# Mutating a nanobody against a YbaK domain protein

The target was a YbaK/aminoacyl-tRNA synthetase-associated domain-containing protein from Pseudomonadota.

Target sequence: MDIMARLADWHITPPLIEHPPLHSCDDADRLLVDRPGTRLKNLFLRDNYGRKHALLLTPPNKQVDLKALSRQQGWSRLGFASAERLDRYLGVAPGHVSVLALVNDAQQQVELWLDEDLQDGDNFHCHPLRNTATVLLSRADLQRFTEQTGHTPVWLPVPSF

Starting nanobody (VHH), numbered sequentially along the chain: QVQLQESGGGLVQPGGSLRLSCAASGSISRFSWMGWYRQPPGKQREWVATILSDGSTMYADSVKGRFAISRDNAKNTVYLQMNDLKPEDTAVYYCNAVAKWSDSWGQGTQVTVSS

Structure prediction before any mutation:
Amino acid sequence: MDIMARLADWHITPPLIEHPPLHSCDDADRLLVDRPGTRLKNLFLRDNYGRKHALLLTPPNKQVDLKALSRQQGWSRLGFASAERLDRYLGVAPGHVSVLALVNDAQQQVELWLDEDLQDGDNFHCHPLRNTATVLLSRADLQRFTEQTGHTPVWLPVPSF
Amino acid sequence: QVQLQESGGGLVQPGGSLRLSCAASGSISRFSWMGWYRQPPGKQREWVATILSDGSTMYADSVKGRFAISRDNAKNTVYLQMNDLKPEDTAVYYCNAVAKWSDSWGQGTQVTVSS
């Protein structure tokens, strides 16, 4: 599926830049240094029993306390979901995760959690389901996207170490 | 808006060499990077090589050791030297240049490697 064509159908046309595959943080910093906006870290989580899943967006340098987050949300102990689960629920490989992968969760089996530390952010850096491009997704476009996919965002304080 | 024009494509035998040029209508020193992509027949466009503003270079694995990207800021031109060409290098080659959230693309030049 061409995610940019799907977004265009929903009147979402974010700026996109093609770039070399990002193999290191140094490559990303050098190639994206002139880019405004808000960088994200995407964490695909599951409860201990593998019955519930969440996509958590946080600031990139935040060290998330998953144990505290589990208690806060009333879930069994959170862990990082496997590459197999990432493919099954979001249809992407590790390293290609972005909020845009929720387009592949047609049955809304993945909850969307947004770190309150992002509440003043805009123009979020998102991969369009490949690591050879980056879009700037405005806050308004993020809202339109999640409305179209049916993923109501849950804004929450994210405990950290 | 800077315009990019590729040249230097053509028909070459396997093992041969070509040098592609990408001439810009304005200064290239303001771009964060410039690069080359290619589109093989019936396939999606793929990245080939990039040169950053500090002069460092990056290459796709399929061309490392055979291709060299360079630039001449005085002539506002980026080059792709292609050596030891193979049939799988057959493609339309596109130049691009990126500043901030804006990119420019050339119209492409055909490279055909055939015996």

All structures and outcomes described here came from computation, and none was measured in an experiment.

## CDR2 and the target's R30–L31 helical patch

Trial 1 introduced S32R in CDR1 and L52F in CDR2, and scored far below the parent sequence, at this point the starting design. Binder R32 turned serine's hydrogen bond with target D34 into a salt bridge, while F52 lay against target R30 and L31 as leucine had. The contacts shifted in CDR3, however: binder V98 and W101 both left target I17, and W101 also left T134, although D103 gained a salt bridge to target R35. That rearrangement may have cost more than the new charge pairs returned.

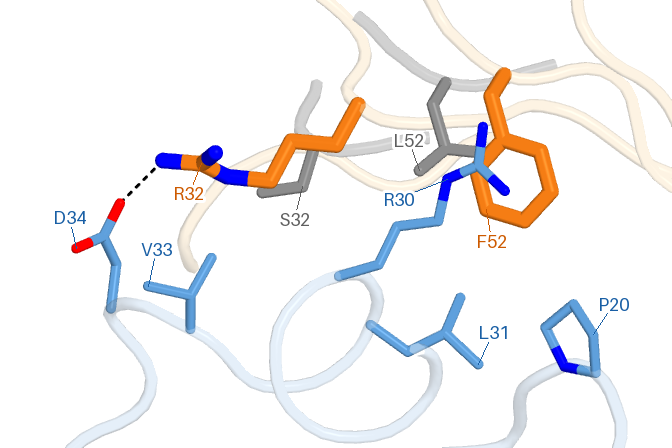
S32R and L52F near target R30, L31 and D34, with old side chains in gray, new ones in orange and target residues in blue. These views use one predicted model apiece and draw its polar contacts as dashes; a bond that most other predictions lack is treated as absent in the text.

Trial 2 paired L52F with K100H in CDR3 and scored about level with the parent sequence. The phenylalanine again took over leucine's contacts. Binder H100 rested on target D34, which the lysine had only grazed, while binder V98 lost target I17. Neither mutation was carried forward from this trial.

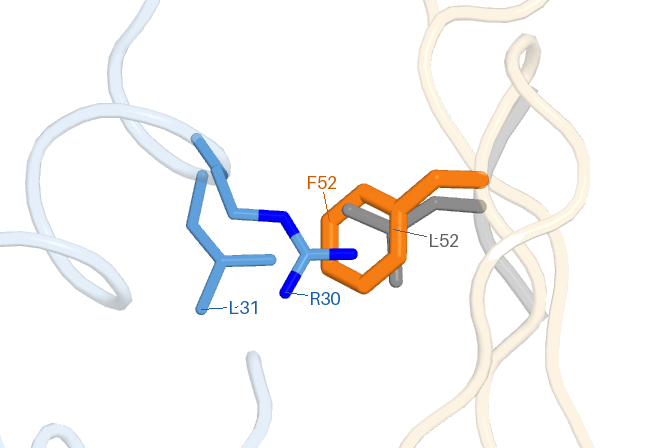
L52F beside target R30 and L31.

In trial 3, L52F with V98P scored above the parent sequence and replaced it. Binder F52 covered target R30 and L31, and position 98 in CDR3 moved from target I17 to D34. Binder A99 gained a backbone hydrogen bond to target R35, W101 traded target I17 for N123, and framework Y37 reached target E18. Binder W33 and T50 lost their packing on target H19 and P20, respectively. Proline restricts the backbone and may have settled CDR3 beside target R35. Since L52F had brought no gain in its other pairings, V98P was the likelier contributor, but it was not tested alone.

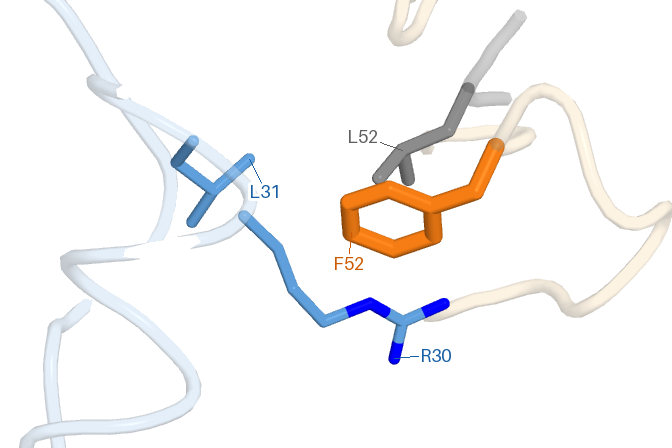
L52F with target R30 and L31.

Trial 4, S32F with F52E, scored far below the new parent sequence. No reliable pose was predicted, so only the old contacts could be read. Phenylalanine could not reproduce the serine hydroxyl's hydrogen bond to target D34. Glutamate might have paired with target R30, but it also put a charge where an aromatic ring had covered target L31. Either change could have been responsible.

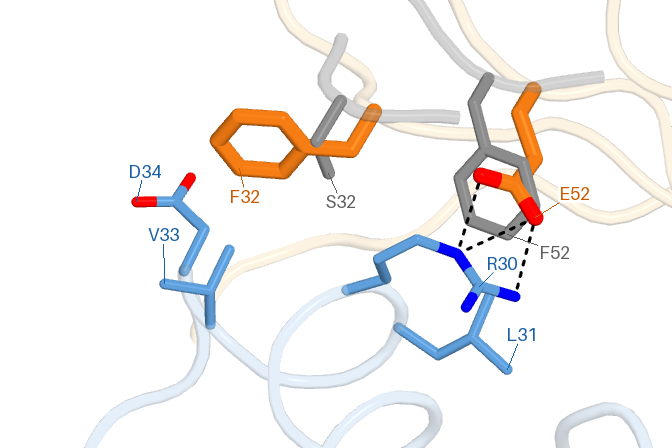
S32F and F52E near target R30, L31, V33 and D34.

## CDR3 along target R35 and P36

Trial 5 combined D54E in CDR2 with S102G in CDR3, and the pair scored far below the parent sequence. Binder E54 kept the aspartate's salt bridge to target R30, and G102 kept the backbone hydrogen bond to target R35. Only the contact between binder P98 and target D34 disappeared. Glycine may have loosened the loop, but the contacts did not explain so large a drop.

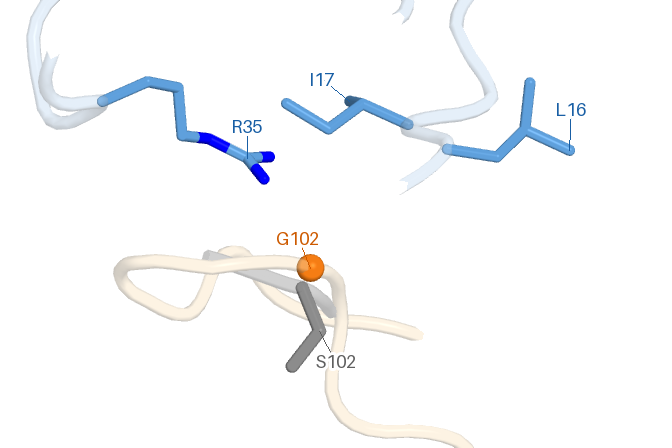
S102G beside target L16, I17 and R35.

A99P and D103E, both in CDR3, left trial 6 scoring far below the parent sequence. The prediction gave no dependable placement for the nanobody. Both original residues had held target R35, A99 through its backbone and D103 through a salt bridge. Proline lacks an amide hydrogen and limits backbone angles, while glutamate carries the same charge as aspartate one carbon farther out. Either could have disturbed the fit around that arginine.

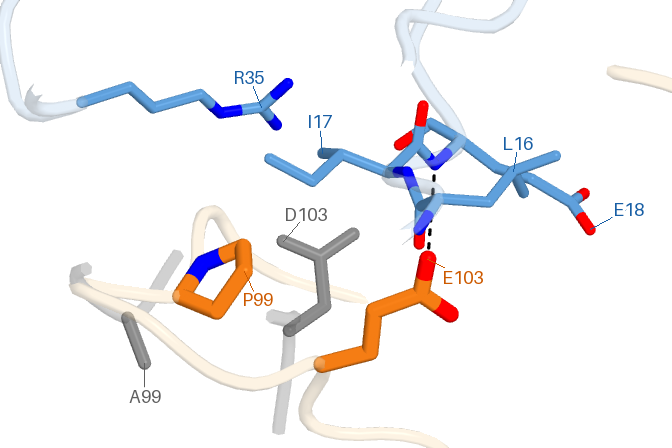
A99P and D103E near target I17, E18 and R35.

Trial 7 reversed one mutation with F52L and added W101Y, scoring below the parent sequence. Binder L52 still touched target R30 but no longer L31. At position 101 in CDR3, tryptophan had spanned target P36, N123 and L136, whereas tyrosine reached only P36. The neighboring binder S102 also lost its backbone hydrogen bond to target R35. Both replacements were smaller, so reduced nonpolar coverage was a plausible cause.

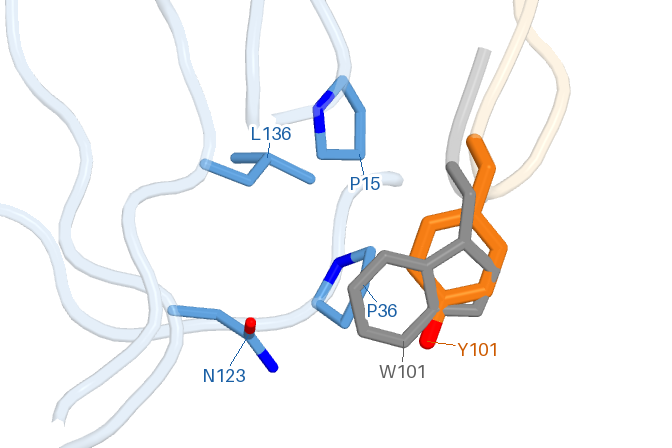
W101Y among target P15, P36, N123 and L136.

With P98E and S102G, trial 8 scored far below the parent sequence. Its binding pose remained uncertain. Binder P98 had lain against target D34, so a glutamate there risked repulsion between two acids. Removing a proline and adding a glycine would also be expected to make CDR3 more flexible, perhaps weakening the backbone contact between position 102 and target R35.

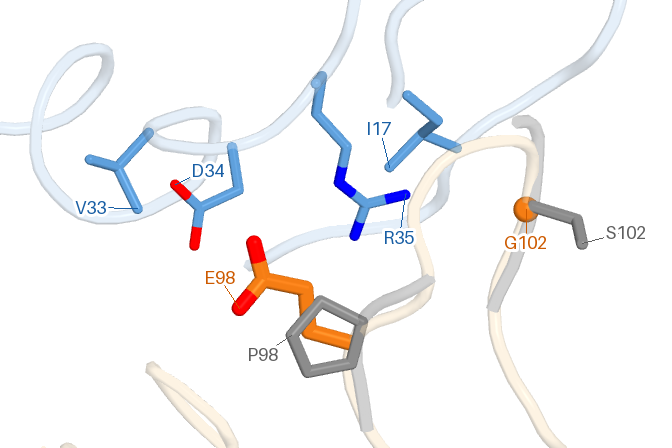
P98E and S102G near target I17, D34 and R35.

## CDR1 and CDR2 over target P20, L31 and D34

Trial 9 placed isoleucines in CDR1 and CDR2, through W33I and T50I, and scored above the parent sequence. Binder I33 kept tryptophan's contact with target L31 but gave up its hydrogen bond to that residue's backbone. Binder I50 packed against target P20, which threonine had scarcely reached. The gain came despite further losses: binder Y37's hydrogen bond to the backbone of target H19, D54's salt bridge to target R30, and P98's contact with target D34. A closer nonpolar fit over the target's proline and leucine may have outweighed them. Both mutations entered the parent sequence.

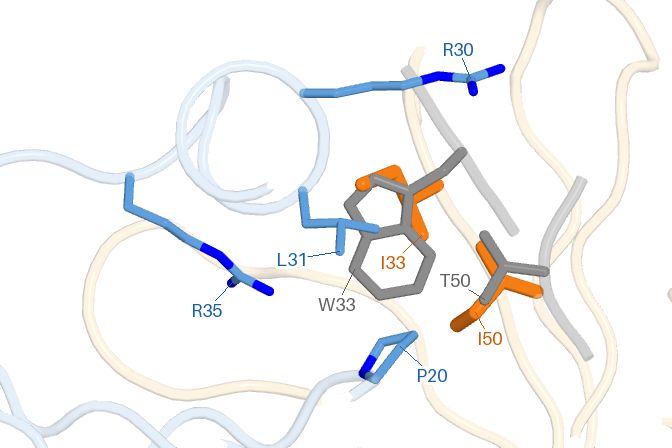
W33I and T50I beside target P20, R30, L31 and R35.

Trial 10 trimmed CDR2 with I50V and F52A and scored far below the parent sequence. Binder V50 still met target P20, but A52 made no lasting contact, giving up the phenylalanine's hold on target R30 and L31. Binder I33 picked up target R30 and S32 formed a backbone hydrogen bond to target D34, evidently without making up the difference. The missing ring seemed the more likely cause, though the shorter valine may have contributed.

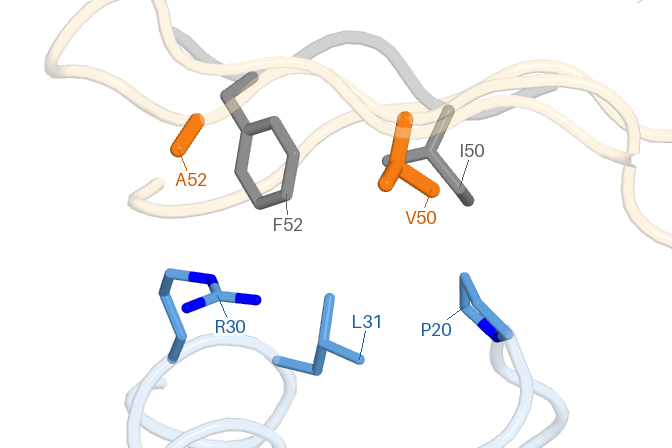
I50V and F52A near target P20, R30 and L31.

For trial 11, S32R returned alongside A99L, and the combination scored above the parent sequence and took its place. Where serine had offered a hydrogen bond to target D34, binder R32 formed a salt bridge and also reached the backbone of target R30. Arginine's length and several hydrogen-bond donors suited that pair of acceptors. Binder L99 preserved alanine's backbone bond to target R35, and S102 regained its own. S32R had been part of a large drop in trial 1, so its value may have depended on A99L or on the mutations adopted in between.

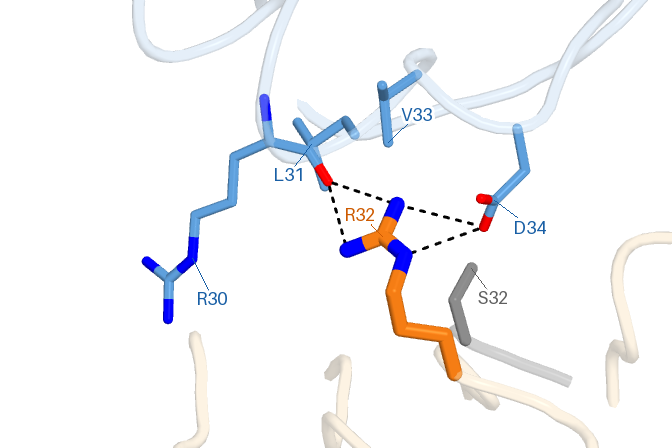
S32R beside target R30, L31, V33 and D34.

## CDR3 positions 101 to 103

Trial 12, S102Q with D103Y, scored far below the parent sequence. The complex could not be modelled with confidence. Binder S102 and D103 had both engaged target R35, through the backbone and side chain respectively. Glutamine could in principle keep the backbone bond, but tyrosine removed the negative charge, and both replacements added bulk beside the arginine.

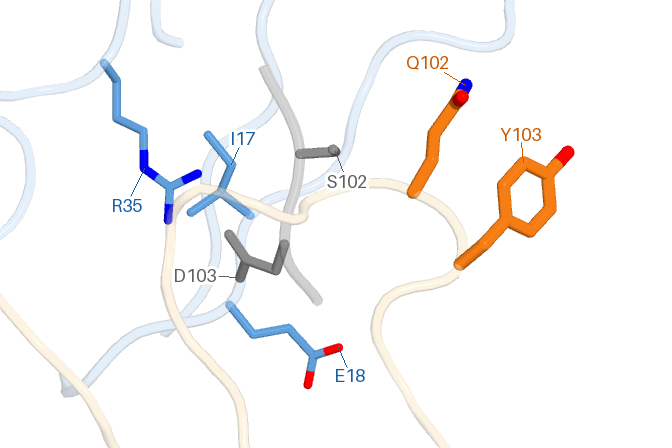
S102Q and D103Y near target I17, E18 and R35, with the variant overlaid on the earlier design's pose.

Scoring far below the parent sequence as well was trial 13, which made W101F and D103L. Again, no trustworthy pose emerged. Phenylalanine offered less surface than tryptophan for spanning target P36, N123 and L136, and leucine, though close to aspartate in shape, could not form a salt bridge with target R35. The two effects could not be separated.

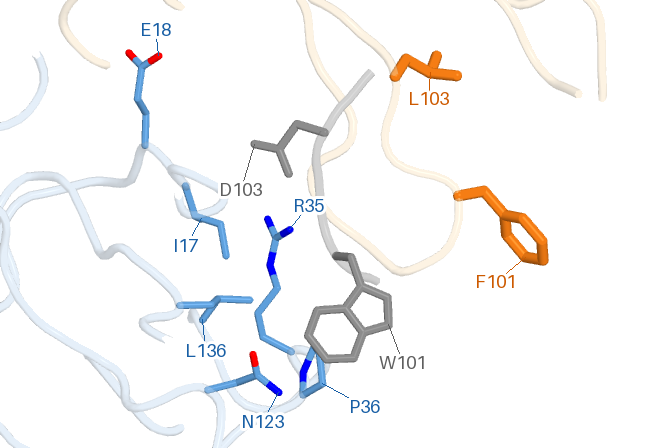
W101F and D103L near target R35, P36, N123 and L136, with the variant overlaid on the earlier design's pose.

## CDR1 position 32 and target D34

Trial 14 made R32Q and F52Y and scored far below the parent sequence. The nanobody's position was left unresolved. Glutamine could still donate hydrogen bonds but lacked the charge that had paired binder R32 with target D34. Tyrosine added a hydroxyl to the ring covering target R30 and L31, where there may have been no room or partner for it.

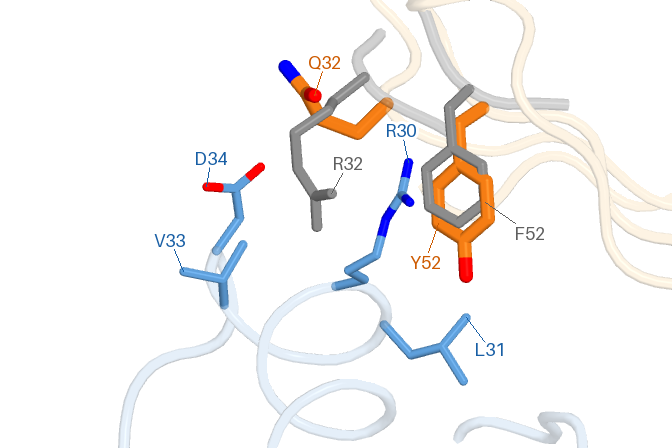
R32Q and F52Y near target R30, L31, V33 and D34.

In trial 15, the reversion R32S together with I33Y scored below the parent sequence. Binder S32 only brushed target D34, and the salt bridge and the bond to the backbone of target R30 were gone. Binder Y33 kept the contact with target L31 and added a hydrogen bond to target R35. Binder D54 recovered its salt bridge to target R30, while Y37 lost target H19. The new polar contacts apparently did not replace what the arginine had supplied.

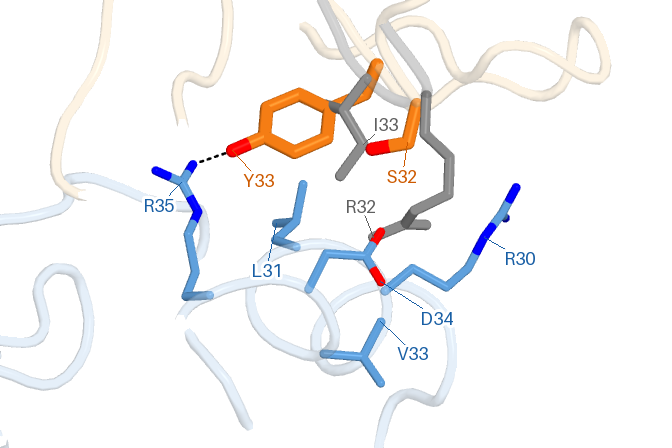
R32S and I33Y beside target R30, L31, D34 and R35.

R32I and K100S made up trial 16, which scored far below the parent sequence. This variant also lacked a credible pose. Isoleucine could neither pair with target D34 nor donate a side-chain hydrogen bond to the backbone of target R30. Serine was probably too short to rest on target P36 as binder K100 had.

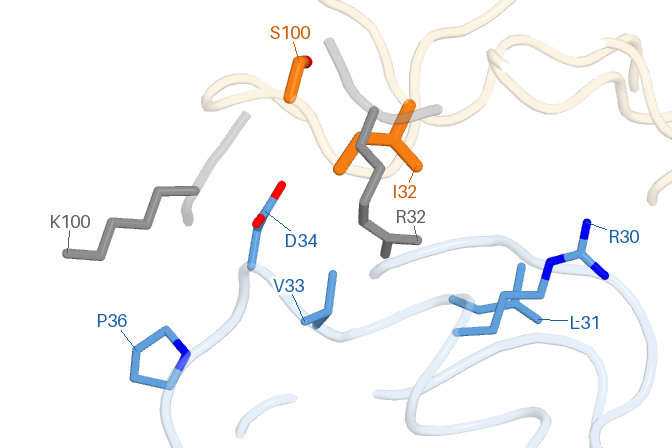
R32I and K100S near target R30, D34 and P36.

## The resulting interface

The best design came from trial 11 and carried S32R, W33I, T50I, L52F, V98P and A99L. It scored far above the starting design, and its interface was predicted with confidence.

Final sequence: QVQLQESGGGLVQPGGSLRLSCAASGSISRFRIMGWYRQPPGKQREWVAIIFSDGSTMYADSVKGRFAISRDNAKNTVYLQMNDLKPEDTAVYYCNAPLKWSDSWGQGTQVTVSS

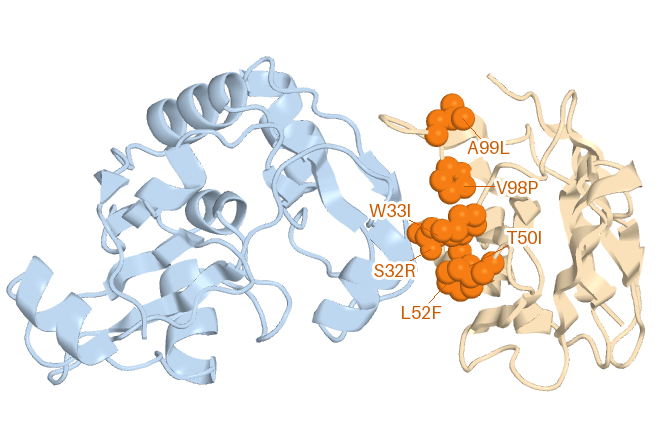
The whole final complex, with the target in pale blue, the binder in pale orange and side chains that differ from the start as orange spheres.

The predictions favored nonpolar cover over target P20, L31 and the side chain of R30, supplied by isoleucines at binder positions 33 and 50 and phenylalanine at 52. They also favored tryptophan at binder 101, across target P36, N123 and L136. Charge complemented this packing, with arginine at binder 32 for target D34 and aspartate at 103 for target R35. That arginine was also held by the backbone of binder 99 and 102, in a loop that may have been steadied by proline at 98.

Binder framework residues completed the modelled interface, with Y37, R45 and W105 around target E18 and W47 on target P20 and P21. These were never mutated, so their importance was untested.

Because every trial changed a pair of residues, cautions about single positions remain inferences. The predictions argued against a small or polar residue at binder 52, a smaller ring at 101, an acid at 98, proline at 99, glycine at 102, and any of the tested replacements for D103. Once binder R32 was in place with the other adopted mutations, they favored keeping it.